Target, an actinomycete glutamine amidotransferase: MTGRPFLLLTSRVDDALAAQERAAFLRLTGLGDDAVVHVRLEQGPVLPLDVTAYAGVVLGGSPFTVSEPDSAKSATERRVEGELTVLVRELVERQVPYLGLCYGVGATSLALGGVVDRTYGEPVGTTTVRITDAGRDDPVFGALPDTFAAFVGHKEAATEPPPGAVVVATSDACPVQAYRVGSCAWVTQFHPELEVETFVERIRAYAHLGYFRPDEQDAIIDVVRAADVSAAHDVLRRFVAAFR

Starting minibinder, 94 residues: NKKKKKKGKNKFNLFELMQFEDLLEKLGFAYKDQFEDGKISKEKFKELAKKIEEYLSGLSPEIGKKFKEFVKEKLKSDDDSVEVSDLIDFYAEN

The two are predicted to dock like this:
Amino acid sequence: MTGRPFLLLTSRVDDALAAQERAAFLRLTGLGDDAVVHVRLEQGPVLPLDVTAYAGVVLGGSPFTVSEPDSAKSATERRVEGELTVLVRELVERQVPYLGLCYGVGATSLALGGVVDRTYGEPVGTTTVRITDAGRDDPVFGALPDTFAAFVGHKEAATEPPPGAVVVATSDACPVQAYRVGSCAWVTQFHPELEVETFVERIRAYAHLGYFRPDEQDAIIDVVRAADVSAAHDVLRRFVAAFR
Amino acid sequence: NKKKKKKGKNKFNLFELMQFEDLLEKLGFAYKDQFEDGKISKEKFKELAKKIEEYLSGLSPEIGKKFKEFVKEKLKSDDDSVEVSDLIDFYAEN
Repeated sequence: MTGRPFLLLTSRVDDALAAQERAAFLRLTGLGDDAVVHVRLEQGPVLPLDVTAYAGVVLGGSPFTVSEPDSAKSATERRVEGELTVLVRELVERQVPYLGLCYGVGATSLALGGVVDRTYGEPVGTTTVRITDAGRDDPVFGALPDTFAAFVGHKEAATEPPPGAVVVATSDACPVQAYRVGSCAWVTQFHPELEVETFVERIRAYAHLGYFRPDEQDAIIDVVRAADVSAAHDVLRRFVAAFR
Repeated sequence: NKKKKKKGKNKFNLFELMQFEDLLEKLGFAYKDQFEDGKISKEKFKELAKKIEEYLSGLSPEIGKKFKEFVKEKLKSDDDSVEVSDLIDFYAEN
């Protein structure tokens, strides 16, 4: 029996965005406030970590990438990438449940010997995600609909998943939308954590600053609100339910 | 010609804005802390531009040089501030 919390790792420097990311995680998983430990990777070194203190580890999305040259990376970005390389290897080796979102594809593939580059980048928007045959047997992806809409927005993606990885989801524009390593480590390129209202809030902030006219704002919000990404959100709920 | 002027001031697509906000976050800047009414003070612009130049030069010396010239152009003005739209346009074009 364990009442161990989940560890949520985020890297956004804006306090409001970091708080929003944590709040979305709680909403989408149903976890109580005391069941999540939130660590902000950008604020300082996080290793060493006792990974066995947690029911599982979730890595949120990031403005960071792994495929850009080191000369274009800040000291913070390089430190975070290096710490995640060590952490991901330990999580997989010790079979601690892990879910890496968006940036997590890059960080996990780098750590485990995959290939990440810019071949299959997707602009911000929605895509249709398809569960692979292997994904039908997967404990997290197996009960999802055969296809579903998800928010995406990434410059890089895995072109070769790590050795031994099982690709569980795909799309026309990005062949590796999700993979599993071992029995309890997953990554998704799409954003199961991004809610429609996150985009609505951003659109309203831009309109307040004068980037859109009010009638254009309503039209754009209507398009965003027409997206049904609820199946993508279930990835988070199902991961947490399996390991809580 | 008309489309050119409209594009430059008041019609950003959502992707360009979000890509620019991601750049700021990557460089350690929160968007709301840098800009007021679509503008950034020349003092803050110099600090931000230094970081953007470092990033772009790390990707490509050629793009870094283009950005350095862009910064020189903006600093020649007597205005106390720089339009954020000019930064977004540069980043989207490069």

The target site included helical F199, I203, Y206 and I220, a loop carrying Y211 and F212, and polar patches around R12, D14 and E68. All structures and effects below are model predictions, untested by experiment. Mutations always refer to the binder, and each mutant was compared with the baseline, the best design up to that point.

The first mutant combined F12Y, E25K and L59Y. F12 had rested on target Y211, E25 had hydrogen-bonded to the backbone of target V13 and D14, and L59 had touched target E68, P69 and A72. Computed binding went down sharply. No reliable pose emerged, but lysine could not have accepted backbone hydrogen bonds as glutamate did.

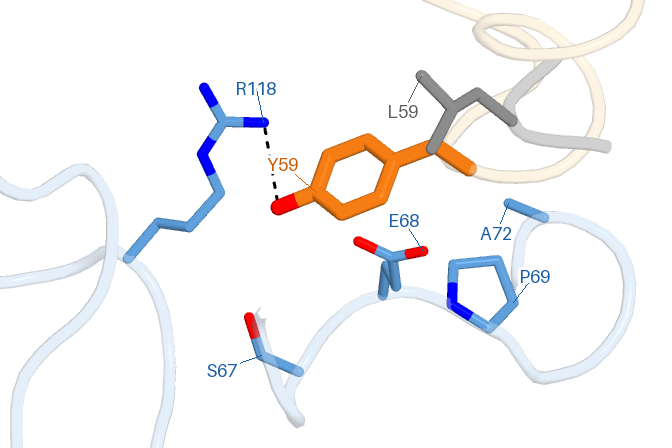
L59Y near target E68, P69 and A72, with old side chains gray, new ones orange and target residues blue. In every panel, a dashed line is a polar contact in that particular model; some don't hold up in repeat predictions, and the text doesn't count them.

Next came L14Y, M18F and D79E. L14 had met target I203 and Y206, M18 had met target V124, F199 and Y206, and D79 had no steady partner. This mutant underperformed in silico. F18 added target R202, but Y14 traded its partners for target I220, suggesting that the ring fitted leucine's space poorly.

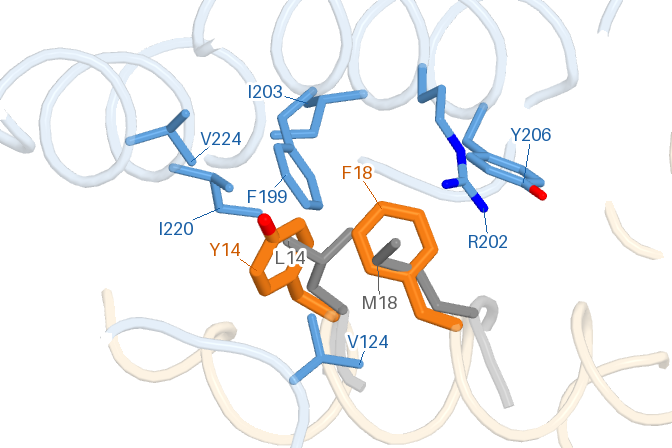
M18F and L14Y with target F199, I203, Y206 and I220.

L17I, A30K and G58S changed a leucine against target Y206, Y211 and F212, an alanine against target D14, and a glycine whose backbone bonded to target S71. The combination was computed to be strongly unfavorable. I17 kept the same neighbors, K30 only grazed target D14, and S58 touched target S71 without the hydrogen bond. Those small losses may have added up.

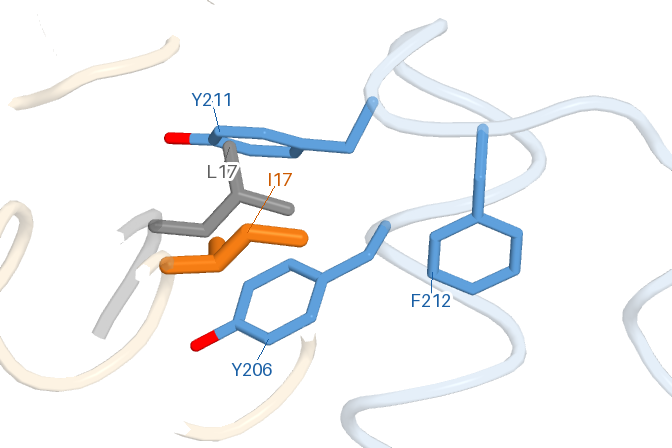
L17I beside target Y206, Y211 and F212.

L14W and M18Y were tried with D22W and K32H. The first pair had lain against target Y206, while D22 and K32 had formed salt bridges with target R12 and D14, respectively. Computed binding went down. W14 spread across a wider hydrophobic patch, but Y18 left target Y206 and both bridges disappeared, so extra bulk apparently did not make up for the lost pairings.

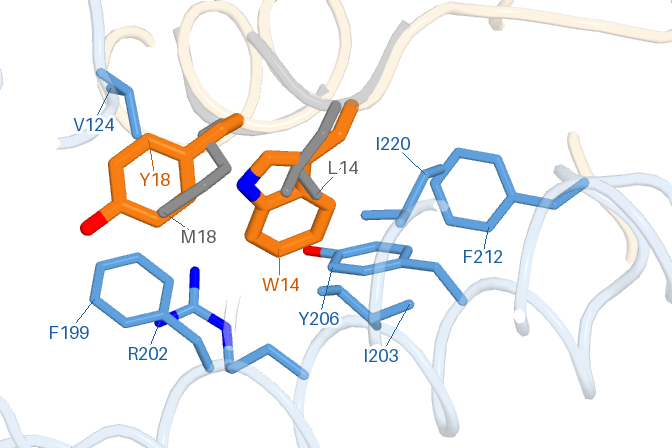
L14W and M18Y among target F199, R202, I203 and Y206.

Another mutant joined E25K to K32I, Y55F and Y91I. E25 and K32 had engaged target D14, and the tyrosines had hydrogen-bonded to target E68 and K155, respectively. It underperformed badly in silico. The model could not place it with confidence, plausibly because every mutation removed a polar link.

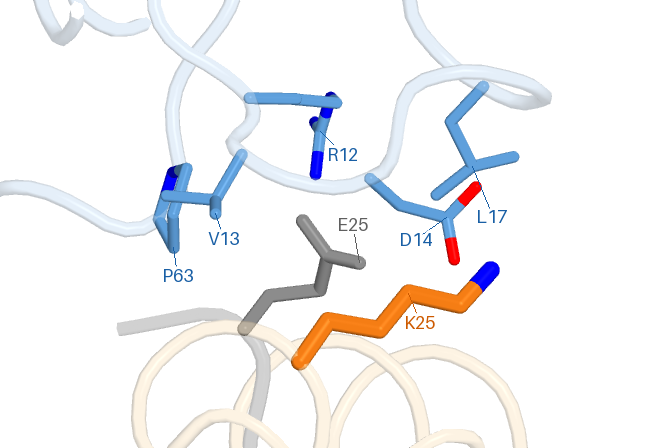
E25K near target R12, V13 and D14.

N10L, Y55D, G58W and L59N followed. N10 had brushed target G210 and Y211, while the other residues had lined the target stretch from E68 to A72. Computed binding fell steeply, and the pose was uncertain. D55 may have repelled target E68, and tryptophan may have crowded glycine's close approach to target S71.

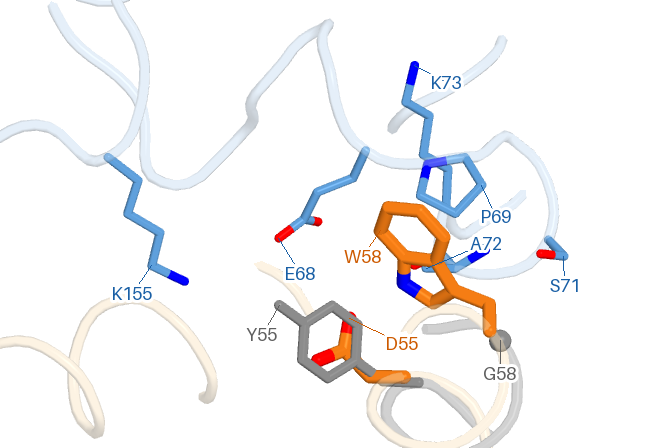
G58W and Y55D near target E68, S71 and A72, with the mutant laid onto the baseline pose.

In K6R, V84F and I88V, only V84 had had a steady partner, target Y211. The set was computed to be favorable, and all three mutations entered the baseline. F84 still touched target Y211, while R6 and V88 made no lasting contact. An aromatic ring may have suited that tyrosine better, though the contacts did not establish a cause.

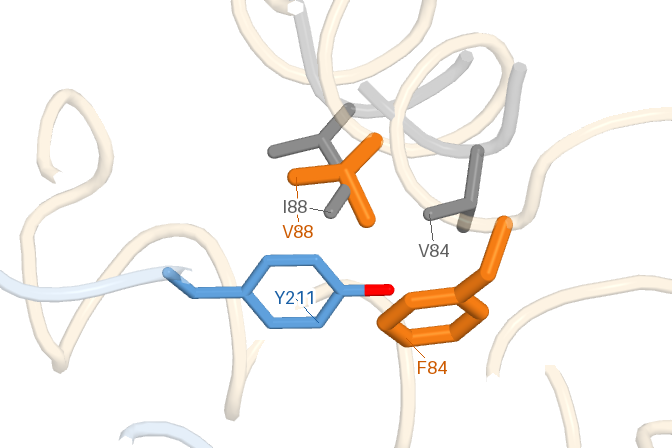
V84F and I88V with target Y211.

On that background came K9R, F12Q, N13D and L17M. K9 and N13 had skimmed target G210 and F212, respectively; F12 had rested on target Y211 with a backbone hydrogen bond, and L17 had met target Y206, Y211 and F212. This mutant outperformed in silico and became the baseline. R9 lay along target Y211 and F212, bonding to the Y211 backbone and, through its own backbone, to target E216. Q12 left the interface, D13 stayed marginal, and M17 kept both target tyrosines. Arginine's long stem and polar tip may have gripped the loop better, but no mutation was tested alone.

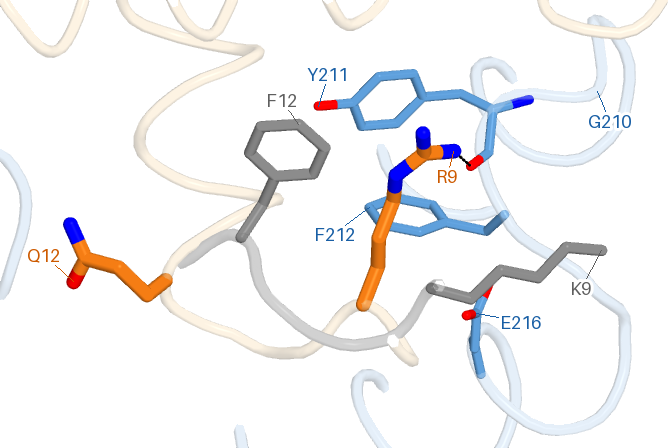
K9R and F12Q near target Y211, F212 and E216, with the old binder laid onto the new pose.

M17V, D22Y, K26I and D37W came next. M17 had touched target Y206 and Y211, D22 had paired with target R12, K26 with target E68 and E77, and D37 had bonded backbone to backbone with target L209. Computed binding dropped heavily. No dependable pose was found, and the loss of charge pairing was a likely contributor.

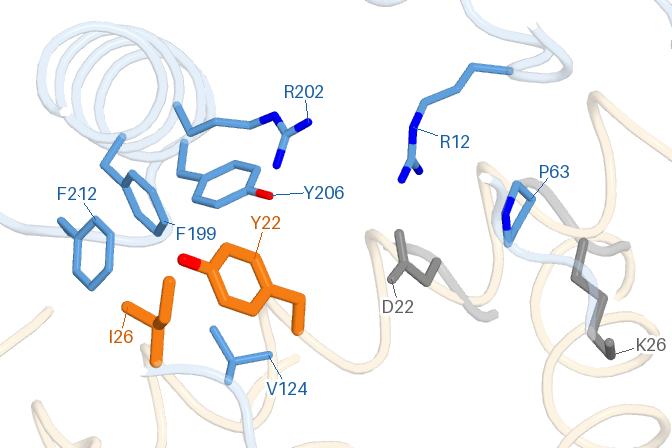
K26I and D22Y near target R12 and P63, with the mutant laid onto the baseline pose.

R6W, E25K and E36V replaced an arginine by then bridging to target E216, the glutamate bound to the target V13 and D14 backbone, and a glutamate grazing target L209. They were computed to be highly unfavorable. As with every E25K mutant, the pose was unresolved, which cast suspicion on that mutation without isolating it.

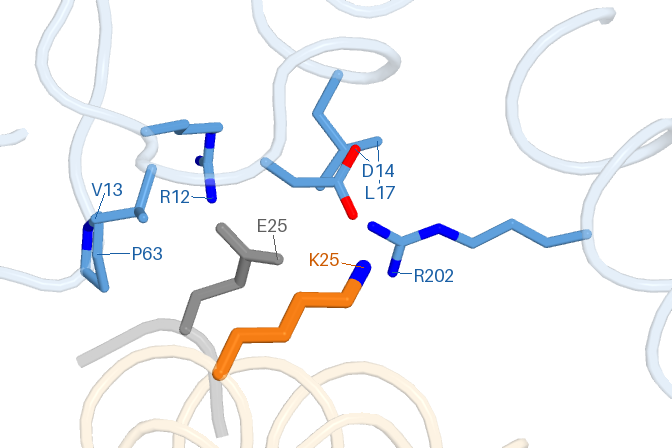
E25K beside target R12, V13, D14 and P63.

R6K, R9F and M17Q altered the bridge to target E216, the arginine along target Y211 and F212, and the methionine against target Y206 and Y211. The mutant fell far short of the baseline in silico. K6 lost the bridge, F9 touched target F212 and I220 but gave up Y211, and Q17 kept its neighbors with a more polar side chain. A looser hold on the loop seemed likely.

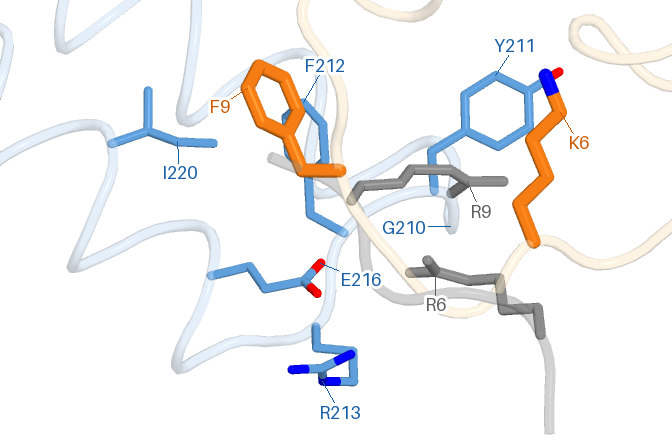
R9F and R6K near target Y211, F212 and E216.

F15R, D37E, L59F and V88I were then combined. F15 had covered target V124, G125 and F199, D37 had bonded to target L209, L59 had touched target E68 and A72, and V88 had brushed target Y211. Computed binding went down markedly. R15 bonded to the target V124 backbone but left F199, E37 lost its backbone bond, and F59 shifted to target R118. These losses probably outweighed the new bond and I88's firmer contact with target Y211.

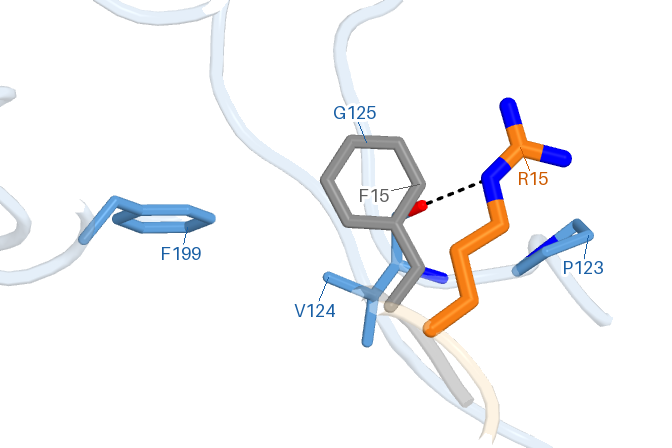
F15R with target P123, V124, G125 and F199.

L14M, M17F, A30M and Y91W involved a leucine amid target I203, Y206, F212 and I220, the methionine against the target tyrosines, the alanine beside target D14, and the tyrosine bonded to target K155. The result was computed to be very unfavorable. M14 and M30 kept their partners and F17 gained some, while W91 lost its hydrogen bond. The contacts hardly explained so large a drop.

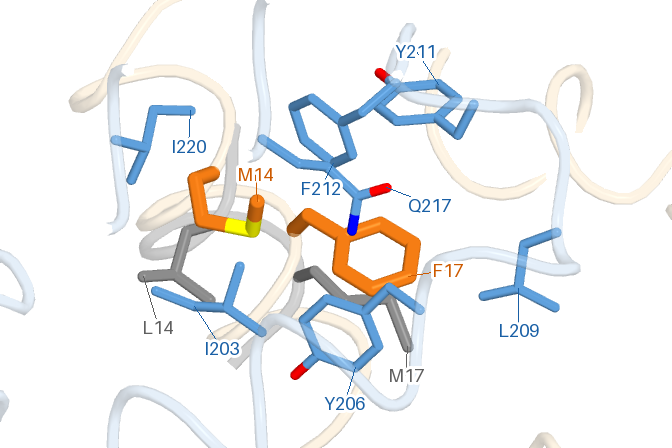
L14M and M17F among target I203, Y206, Y211 and F212.

R9A, D13E and E21G changed the arginine on the target Y211 loop, a marginal aspartate, and a glutamate that had paired with target R202 and hydrogen-bonded to target Y206. This mutant underperformed by a wide margin in silico. A9 touched only target E216, E13 remained peripheral, and G21 lost both polar links. Removing these anchors, and perhaps weakening the helix with glycine, could account for it.

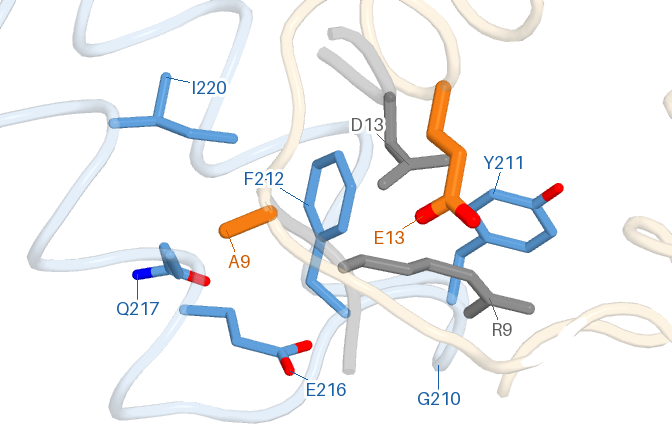
R9A and D13E near target Y211, F212 and E216.

L14K, E25D and Y31K replaced the leucine in the hydrophobic patch, the backbone-binding glutamate, and a tyrosine against target A205, Y206 and L209. Computed binding went far down, with no trustworthy pose. The lysines would have put charge against nonpolar surface, and aspartate may have been too short to reach the target backbone.

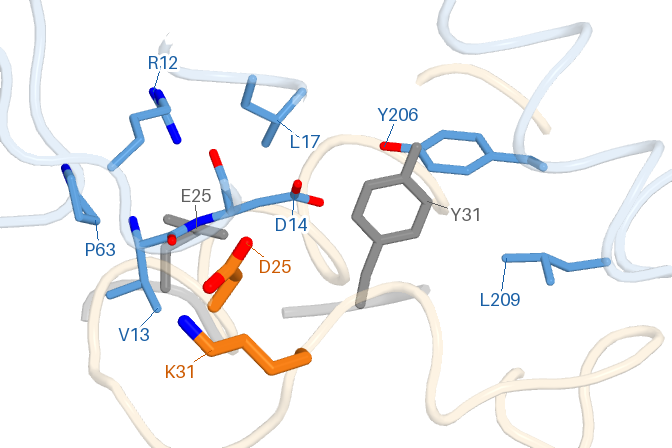
E25D and Y31K near target V13, D14, Y206 and L209, with the mutant laid onto the baseline pose.

The best design carried K6R, K9R, F12Q, N13D, L17M, V84F and I88V. It had a confidently modelled interface and far outperformed the start in silico.

Final sequence: NKKKKRKGRNKQDLFEMMQFEDLLEKLGFAYKDQFEDGKISKEKFKELAKKIEEYLSGLSPEIGKKFKEFVKEKLKSDDDSVEFSDLVDFYAEN

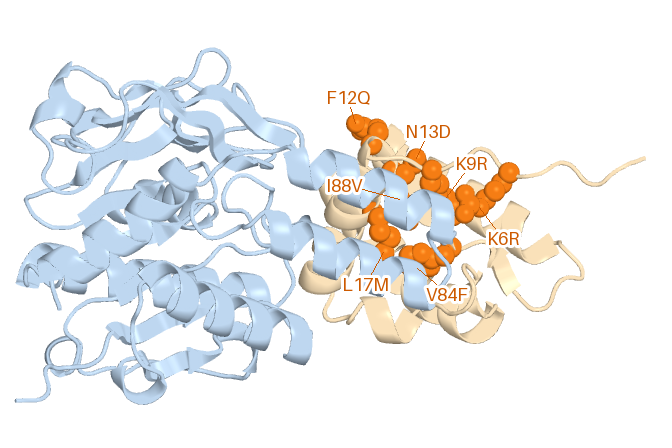
The final complex, with the target pale blue, the binder pale orange and side chains that differ from the start as orange spheres.

The predictions favored a hydrophobic helix face, with binder L14, F15, M17 and M18 covering target V124, F199, I203, Y206 and Y211, and binder Y31 and F35 against target L209. The target's Y211 to E216 stretch suited binder arginines at 6 and 9. Around that core, the favored designs kept binder E21 and D22 paired with target R202 and R12, binder K26 and K32 facing target acids, and binder E25 on the target V13 and D14 backbone. They also kept binder G58 close to target S71, and binder Y55 and Y91 bonded to target E68 and K155.

With mutations always grouped, the warnings applied to combinations. The predictions disfavored those that put charge on the hydrophobic face, placed large rings at binder 14 and 18, replaced binder E25, or traded salt bridges and hydrogen bonds for bulk.